Nanobody variants against a bacterial ribonuclease inhibitor

A helical glutamate stands out on this bacterial ribonuclease inhibitor, taking hydrogen bonds from both CDR1 and CDR2 of the starting nanobody. All structures and binding effects here are computed rather than measured.

Target sequence: MEIFRVDGAAIASIDDLYEQLNDLLMTGEDWRMGASLDALDDVLYRFESAPEPAAMFIWADHERSRQALGVAATREWLQGKLDRPGVFDDQRIRRQLTALAAGSGPTYFDLVVEVFAGHPGVRLELR

Starting nanobody: QVQLVETGGGLVQPGGSLRLSCTASGFTFSYGLDHWVRQAPGKGLEWLSSILYSGIFTSYADSVKGRFTISRDNAKNTLYLQMNSLQPDDTAVYFCAREPRDDGGPQQLYWGQGTQVTVSS

This is the structural model for those sequences.
Amino acid sequence: MEIFRVDGAAIASIDDLYEQLNDLLMTGEDWRMGASLDALDDVLYRFESAPEPAAMFIWADHERSRQALGVAATREWLQGKLDRPGVFDDQRIRRQLTALAAGSGPTYFDLVVEVFAGHPGVRLELR
Amino acid sequence: QVQLVETGGGLVQPGGSLRLSCTASGFTFSYGLDHWVRQAPGKGLEWLSSILYSGIFTSYADSVKGRFTISRDNAKNTLYLQMNSLQPDDTAVYFCAREPRDDGGPQQLYWGQGTQVTVSS
Repeated sequence: MEIFRVDGAAIASIDDLYEQLNDLLMTGEDWRMGASLDALDDVLYRFESAPEPAAMFIWADHERSRQALGVAATREWLQGKLDRPGVFDDQRIRRQLTALAAGSGPTYFDLVVEVFAGHPGVRLELR
Repeated sequence: QVQLVETGGGLVQPGGSLRLSCTASGFTFSYGLDHWVRQAPGKGLEWLSSILYSGIFTSYADSVKGRFTISRDNAKNTLYLQMNSLQPDDTAVYFCAREPRDDGGPQQLYWGQGTQVTVSS
């Protein structure tokens, strides 16, 4: 089982998160994943699920990351999607922004944890 | 073929409790945001609660906060809404809805057919 340590205190932005994940996961590769949930999802499929998880991620100081990847970062991320017309469903993005502002929508941190939870070959520990 | 089926509705007295279930068939629930929504007679849709597949995030409308609890059992492929302290104005058709993860472009919600909840003496 491989063990990966995420330094949550050093994550101040979405880009910081993917810089760490690339350094952990893409060592020895001649390419790096893009800063997206789909790219992370694709990379995590490399870990086999049976009978034990093939990887454990220890996210140290995760509360610092949760705050940094909170409402403000999530709002900027969603706004970035609106700035690229024709790529995303603008009505859906605007509903997501409204829900986020009301405290009824998930943050980027929540969505990252969700991606890990979709992979039985990976265990994520928030510390 | 993806289907969402709600069960557990019925007639209940004021102050009573009900637990609604939403079971997916034709697929297993995966990452994404799932919702409970209701429509009272003569009114529009009212969002009630949401949950991510992992459970890391839940949210509630102010009108049901403290009385309703969303949960899920991923092994049973089922979403739940526990409704306590029911009042007559909770009378409505209750729907579950599935919102796939929003990272790959335009996607639509899947809706169940609804289950009737009636709170009356």

Numbering runs sequentially along each chain, and every change is in the binder. The glutamate is target Glu114. Nearby, binder Phe57 lies against the target's Ser104–Pro106 loop, while CDR3 reaches acidic Asp38 and Asp41 and basic Lys81 and Arg92 on the target.

Design 1. The variant assessed is Arg101→Phe + Gln107→Glu + Leu109→Asp, and its predicted binding is far stronger than the starting nanobody's. In CDR3, position 101 trades salt bridges with target Asp38 and Asp41 for nonpolar packing against target Pro106 and Leu111. Glu107 gains a backbone hydrogen bond to target Arg92, and Asp109 pairs with target Arg92 and Arg95, although binder Glu99 loses its salt bridge. Packing and charge matching may both contribute. This becomes the parent sequence.

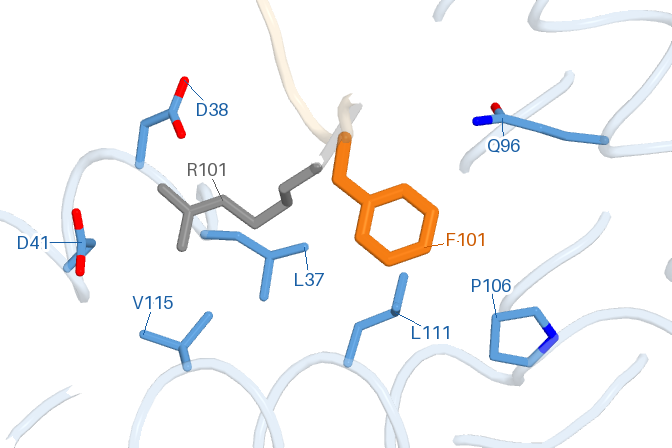
Arg101→Phe, with the old side chain gray, the new one orange, and target residues including Asp38, Asp41, Pro106 and Leu111 blue. These views use one predicted model apiece and draw its polar contacts as dashes; some don't hold up in repeat predictions, and the text doesn't count them.

Design 2. The short version for Leu52→Asn + Pro106→Tyr: likely far worse binding than the parent sequence. No reliable pose emerges. Leu52 in CDR2 rests against target Asp110 and Glu114, packing that polar asparagine may not sustain. The binder's Pro106 has no stable contact but may shape CDR3.

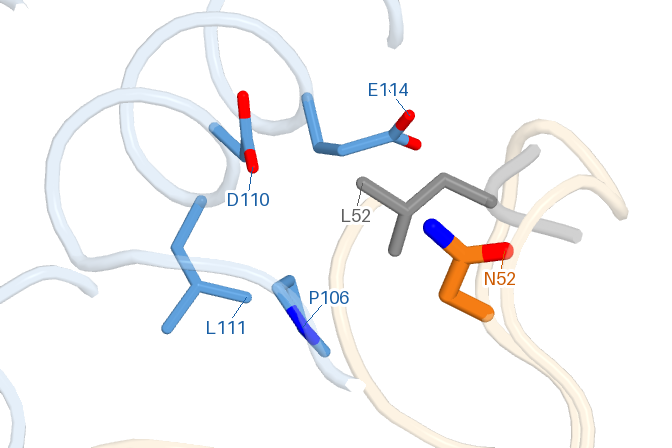
Leu52→Asn beside target Pro106, Asp110, Leu111 and Glu114.

Design 3. For Leu52→Met + Asp103→Tyr, predicted affinity is much lower than the parent sequence's. The variant cannot be placed with confidence. Flexible methionine replaces a packed leucine, and bulky tyrosine replaces a CDR3 aspartate that only grazes target Asp38 and Phe88. The contacts leave the cause open.

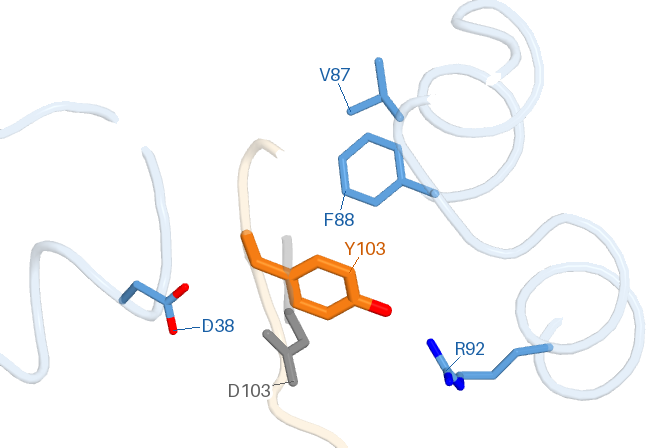
Asp103→Tyr near target Asp38, Phe88 and Arg92.

Design 4. Phe57→Val + Glu99→Arg + Glu107→Gln versus the parent sequence: a large predicted advantage to the parent. The pose is uncertain. Valine removes the CDR2 ring covering the target loop, while the CDR3 changes reverse one negative charge and erase another beside target Arg92, plausibly causing repulsion.

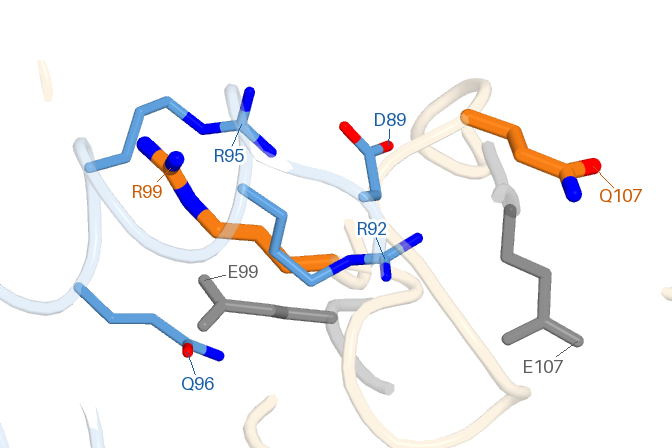
Glu99→Arg + Glu107→Gln, laid onto the parent's pose, near target Arg92, Arg95 and Gln96.

Design 5. Phe57→Trp + Pro106→His + Glu107→Trp is predicted to lower affinity sharply. All three side chains grow, and no dependable complex results. Crowding at the target loop, or near target Arg92 where binder Glu107 bonds in the parent, is one possible reason.

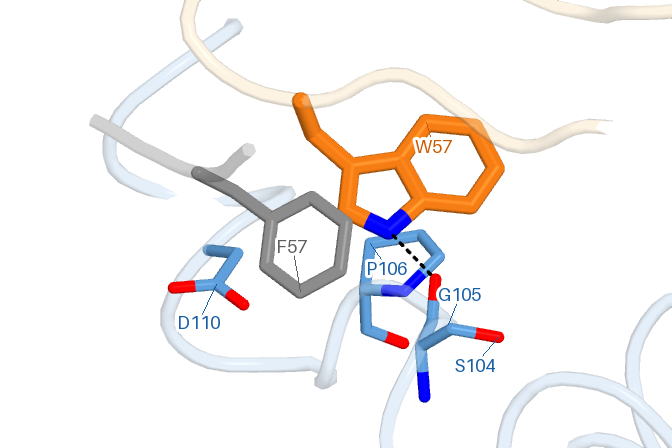
Phe57→Trp beside target Ser104, Gly105, Pro106 and Asp110.

Design 6. Against the target, Leu52→Ile + Phe57→Ile + Glu99→Gly is expected to perform far worse than the parent sequence. Its placement is unresolved. The branched isoleucines may fit poorly around target Asp110, and glycine has no side chain to replace Glu99's contacts with target Arg92 and Gln96.

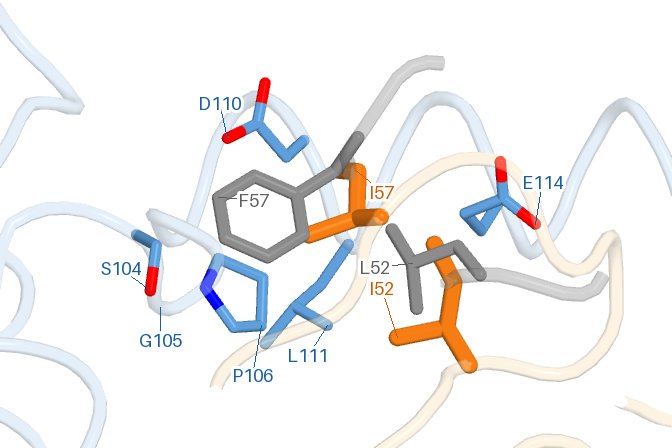
Leu52→Ile + Phe57→Ile near target Pro106, Asp110 and Glu114.

Design 7. Here the variant is Asp103→Arg + Gly104→Arg, and its modelled binding is far weaker than the parent sequence's. Two loosely engaged CDR3 positions give way to a salt bridge from Arg103 to target Asp38, which Arg104 also brushes. Binder Asp102 swaps packing on target Asp38 for Trp77. These contacts do not explain so large a drop.

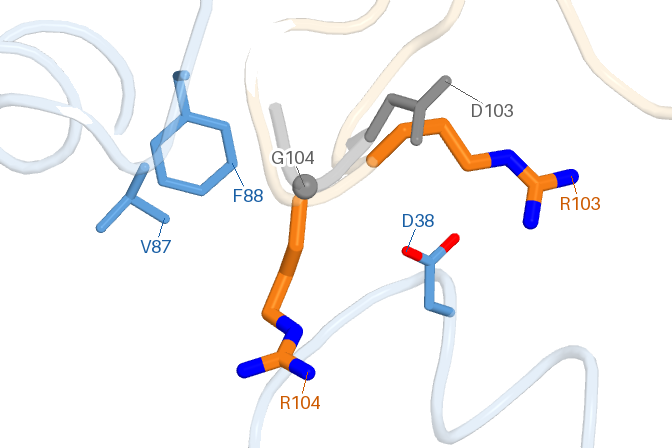
Asp103→Arg + Gly104→Arg near target Asp38, Val87 and Phe88.

Design 8. In brief, Ile56→Leu + Asp109→Pro likely binds much worse than the parent sequence. Position 56 in CDR2 goes from packing against target Asp110 and Val113 to skimming the valine. Proline forfeits the salt bridges to target Arg92 and Arg95 and may distort CDR3, where Pro100 and Asp102 also lose contacts.

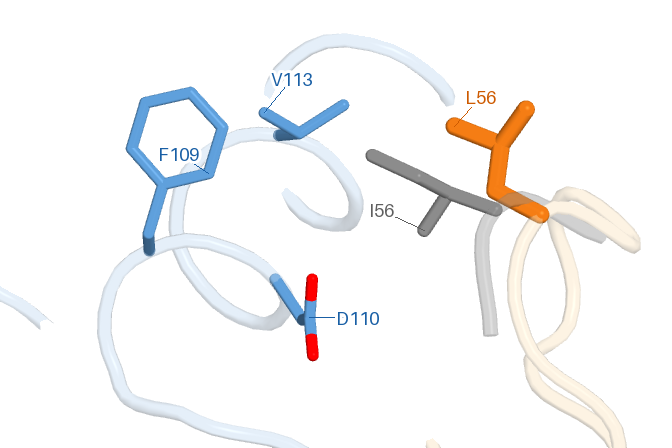
Ile56→Leu beside target Phe109, Asp110 and Val113.

Design 9. For Phe57→Leu + Gly104→Arg, computed affinity is lower than the parent sequence's. Leucine keeps target Gly105 and Pro106 but lets go of Ser104 and Asp110, and binder Gly32 loses its bond to target Glu114. Arg104 adds a salt bridge to target Asp42, apparently too little to compensate.

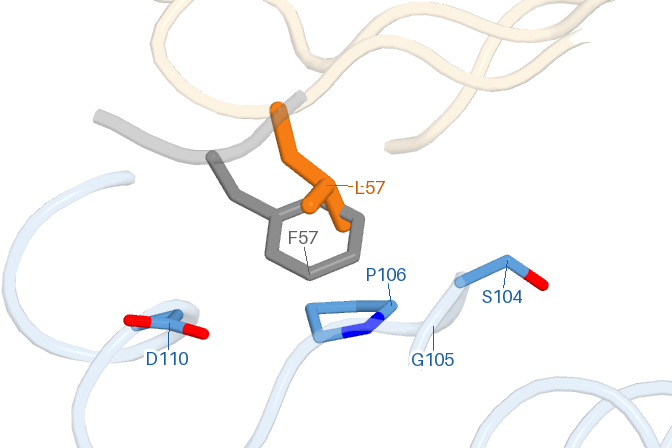
Phe57→Leu beside target Ser104, Gly105, Pro106 and Asp110.

Design 10. Ser54→Ala + Phe57→Leu + Pro100→Arg against the parent sequence: the prediction strongly favors the parent. Alanine keeps the backbone bond to target Glu114 but loses the hydroxyl's bond, and Leu57 retains only target Pro106. Position 100 leaves target Arg92 for a salt bridge with target Asp38. A loosened CDR2 may outweigh that new pair.

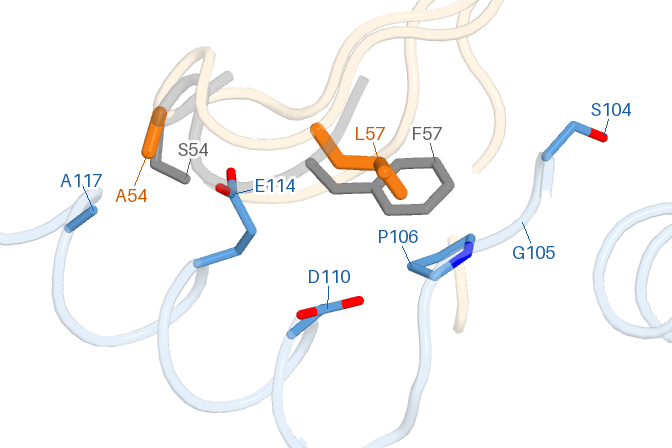
Ser54→Ala + Phe57→Leu near target Pro106, Asp110 and Glu114.

Design 11. Tyr53→Arg + Ser54→Arg is predicted to be affinity-lowering. Both CDR2 positions keep their backbone bonds to target Glu114, and Arg54 leans on that residue and target Ala117. Neither arginine forms a salt bridge, however, and the serine's side-chain hydrogen bond disappears, which may account for the decline.

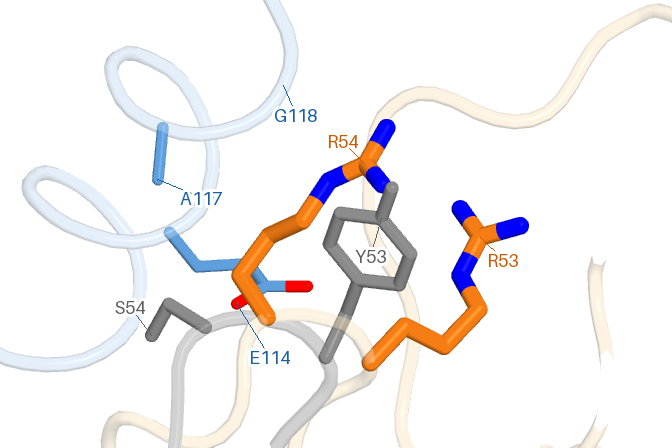
Tyr53→Arg + Ser54→Arg beside target Glu114, Ala117 and Gly118.

Design 12. Tyr31→Arg + Phe57→Asn is expected to perform much worse than the parent sequence. No trustworthy pose is found. In the parent, Tyr31 of CDR1 bonds to target Asp38 and lies against Asp41, Glu114 and Val115. Losing two aromatic surfaces probably costs more than arginine recovers among these acids.

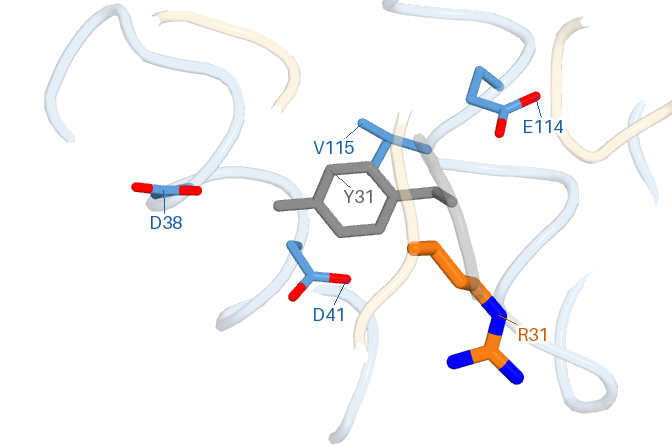
Tyr31→Arg, laid onto the parent's pose, near target Asp38, Asp41, Glu114 and Val115.

Design 13. With Leu52→Phe + Phe101→Arg, predicted binding is stronger than the parent sequence's. The pose shifts, and position 52 moves from target Asp110 and Glu114 to Pro106 and Leu111, the patch that binder Phe101 vacates. Arg101 packs against target Asp38 and pairs with Asp42, while framework Trp47 moves from target Ser104 to Arg95. The gain plausibly comes from serving the nonpolar and acidic patches at once. This becomes the parent sequence.

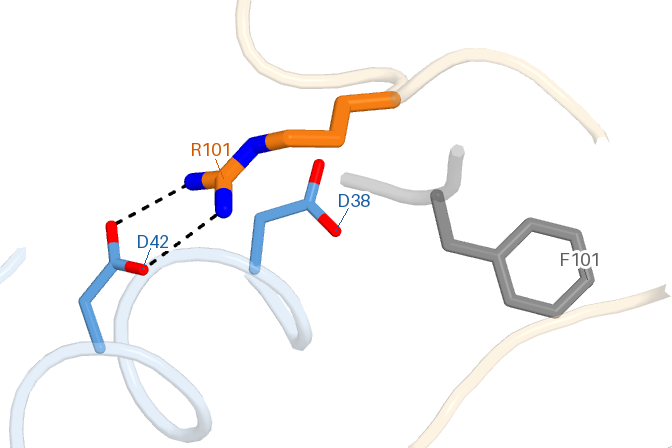
Phe101→Arg near target Asp38 and Asp42, with the old binder laid onto the new pose.

Design 14. The summary for Tyr31→Leu + Arg101→Asn + Asp102→Arg: likely far worse binding than the parent sequence. In a shifted pose, Leu31 makes no lasting contact and Asn101 loses the salt bridge to target Asp42. Position 102 pairs with target Asp41 instead of Lys81 and Arg92, seemingly a poor exchange.

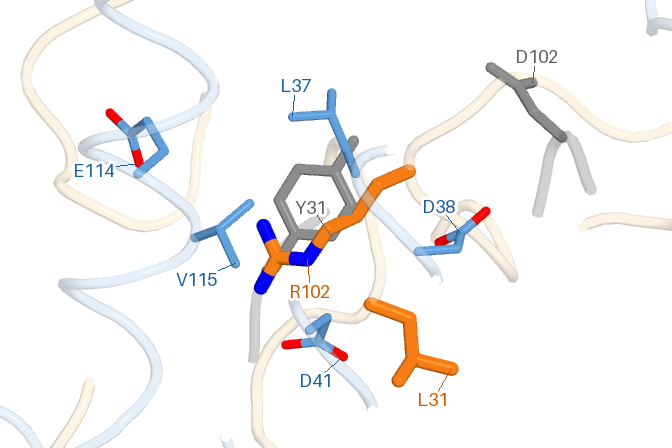
Tyr31→Leu + Asp102→Arg near target Leu37, Asp41 and Val115, with the old binder laid onto the new pose.

Design 15. For Phe52→Ile + Tyr53→Asn + Arg101→Lys, modelled affinity is far lower than the parent sequence's. The complex is too uncertain to read. The changes remove rings that cover target Pro106, Leu111, Ala117 and Gly118, and lysine may not reproduce arginine's geometry at target Asp42.

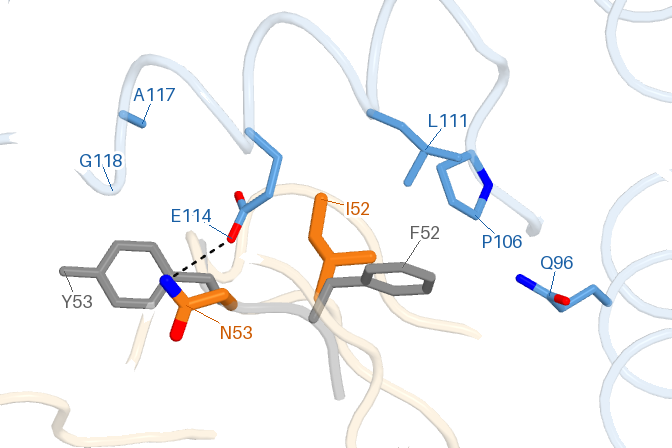
Phe52→Ile + Tyr53→Asn near target Pro106, Leu111, Ala117 and Gly118.

Design 16. Phe52→Met + Phe57→Leu + Arg101→Tyr versus the parent sequence: a wide predicted advantage to the parent. The pose moves, with Met52 reaching target Pro106, Asp110 and Glu114 and Leu57 scarcely meeting the loop. Tyr101 settles against target Trp77, Gln96, Pro106 and Leu111, but salt bridges to target Asp42 and, from binder Glu99, to Arg92 are lost. The new packing apparently falls short.

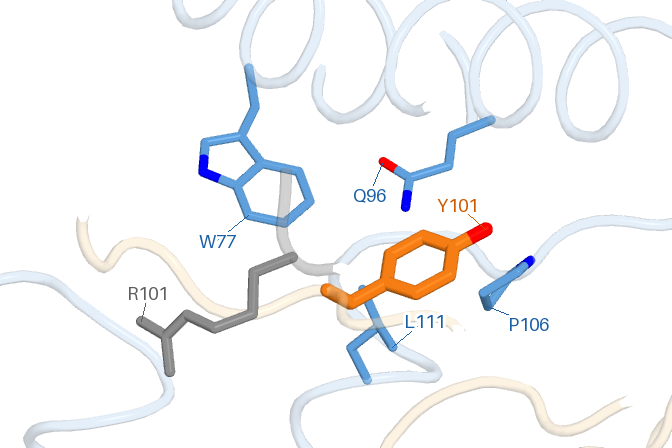
Arg101→Tyr near target Trp77, Gln96 and Leu111, with the old binder laid onto the new pose.

Design 17. Phe57→Leu + Thr58→Ile + Arg101→Phe is predicted to reduce affinity. As the pose shifts, Leu57 only grazes target Pro106, and position 58 loses its faint contact with target Ser104. Position 101 abandons the target's acids for Trp77, Gln96, Pro106 and Leu111. With binder Phe52 present, a second ring at this patch may add little.

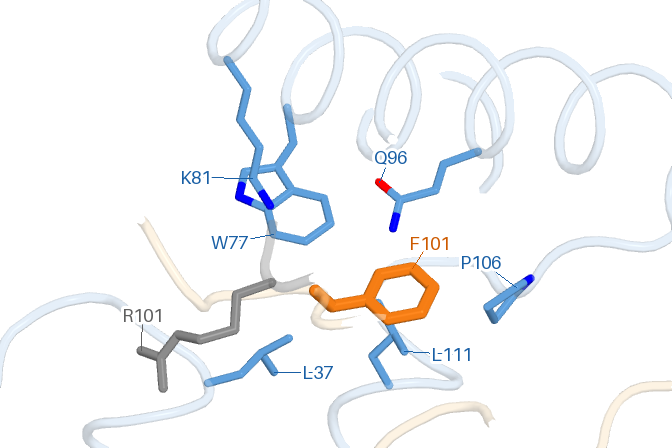
Arg101→Phe near target Trp77, Pro106 and Leu111, with the old binder laid onto the new pose.

Design 13 ranks best overall, with a confident modelled interface and far better predicted binding than the start, from which it differs by Leu52→Phe + Gln107→Glu + Leu109→Asp.

Final sequence: QVQLVETGGGLVQPGGSLRLSCTASGFTFSYGLDHWVRQAPGKGLEWLSSIFYSGIFTSYADSVKGRFTISRDNAKNTLYLQMNSLQPDDTAVYFCAREPRDDGGPEQDYWGQGTQVTVSS

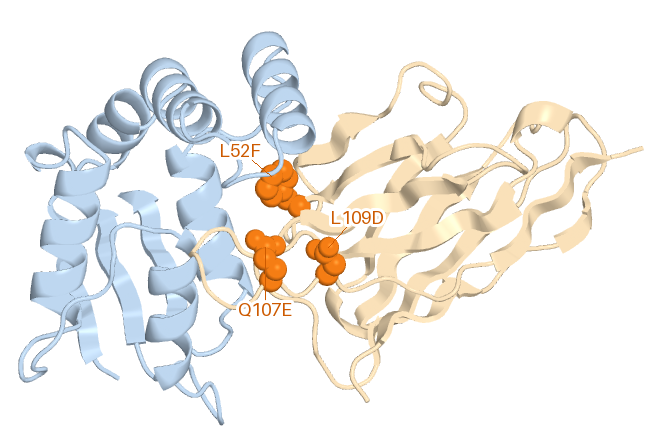
The final complex, with the target pale blue, the binder pale orange and side chains that differ from the start as orange spheres.

The predictions favor aromatic packing alongside matched charges, though no change is tested alone. On the binder, they prefer Phe52 over target Pro106 and Leu111, Phe57 along the target loop, and tyrosines at 31 and 53 against the helices. Small, polar Ser54 suits target Glu114, bonding through both backbone and hydroxyl.

In CDR3, with Phe52 in place, they favor Arg101 facing target Asp38 and Asp42, and acids at 99 and 102 facing the target's basic Lys81 and Arg92. Binder Glu107 and Asp109 accompany the large gain, but neither is among the final contacts, so their role is less certain.

The predictions disfavor every variant that replaces Phe57, removes the Ser54 hydroxyl, reverses the charge at 99 or 102, or puts asparagine, methionine or isoleucine at 52. They also discourage adding arginines merely because the target offers acids, since variants that gain salt bridges at binder positions 100, 102, 103 or 104 still rank below their parent sequence.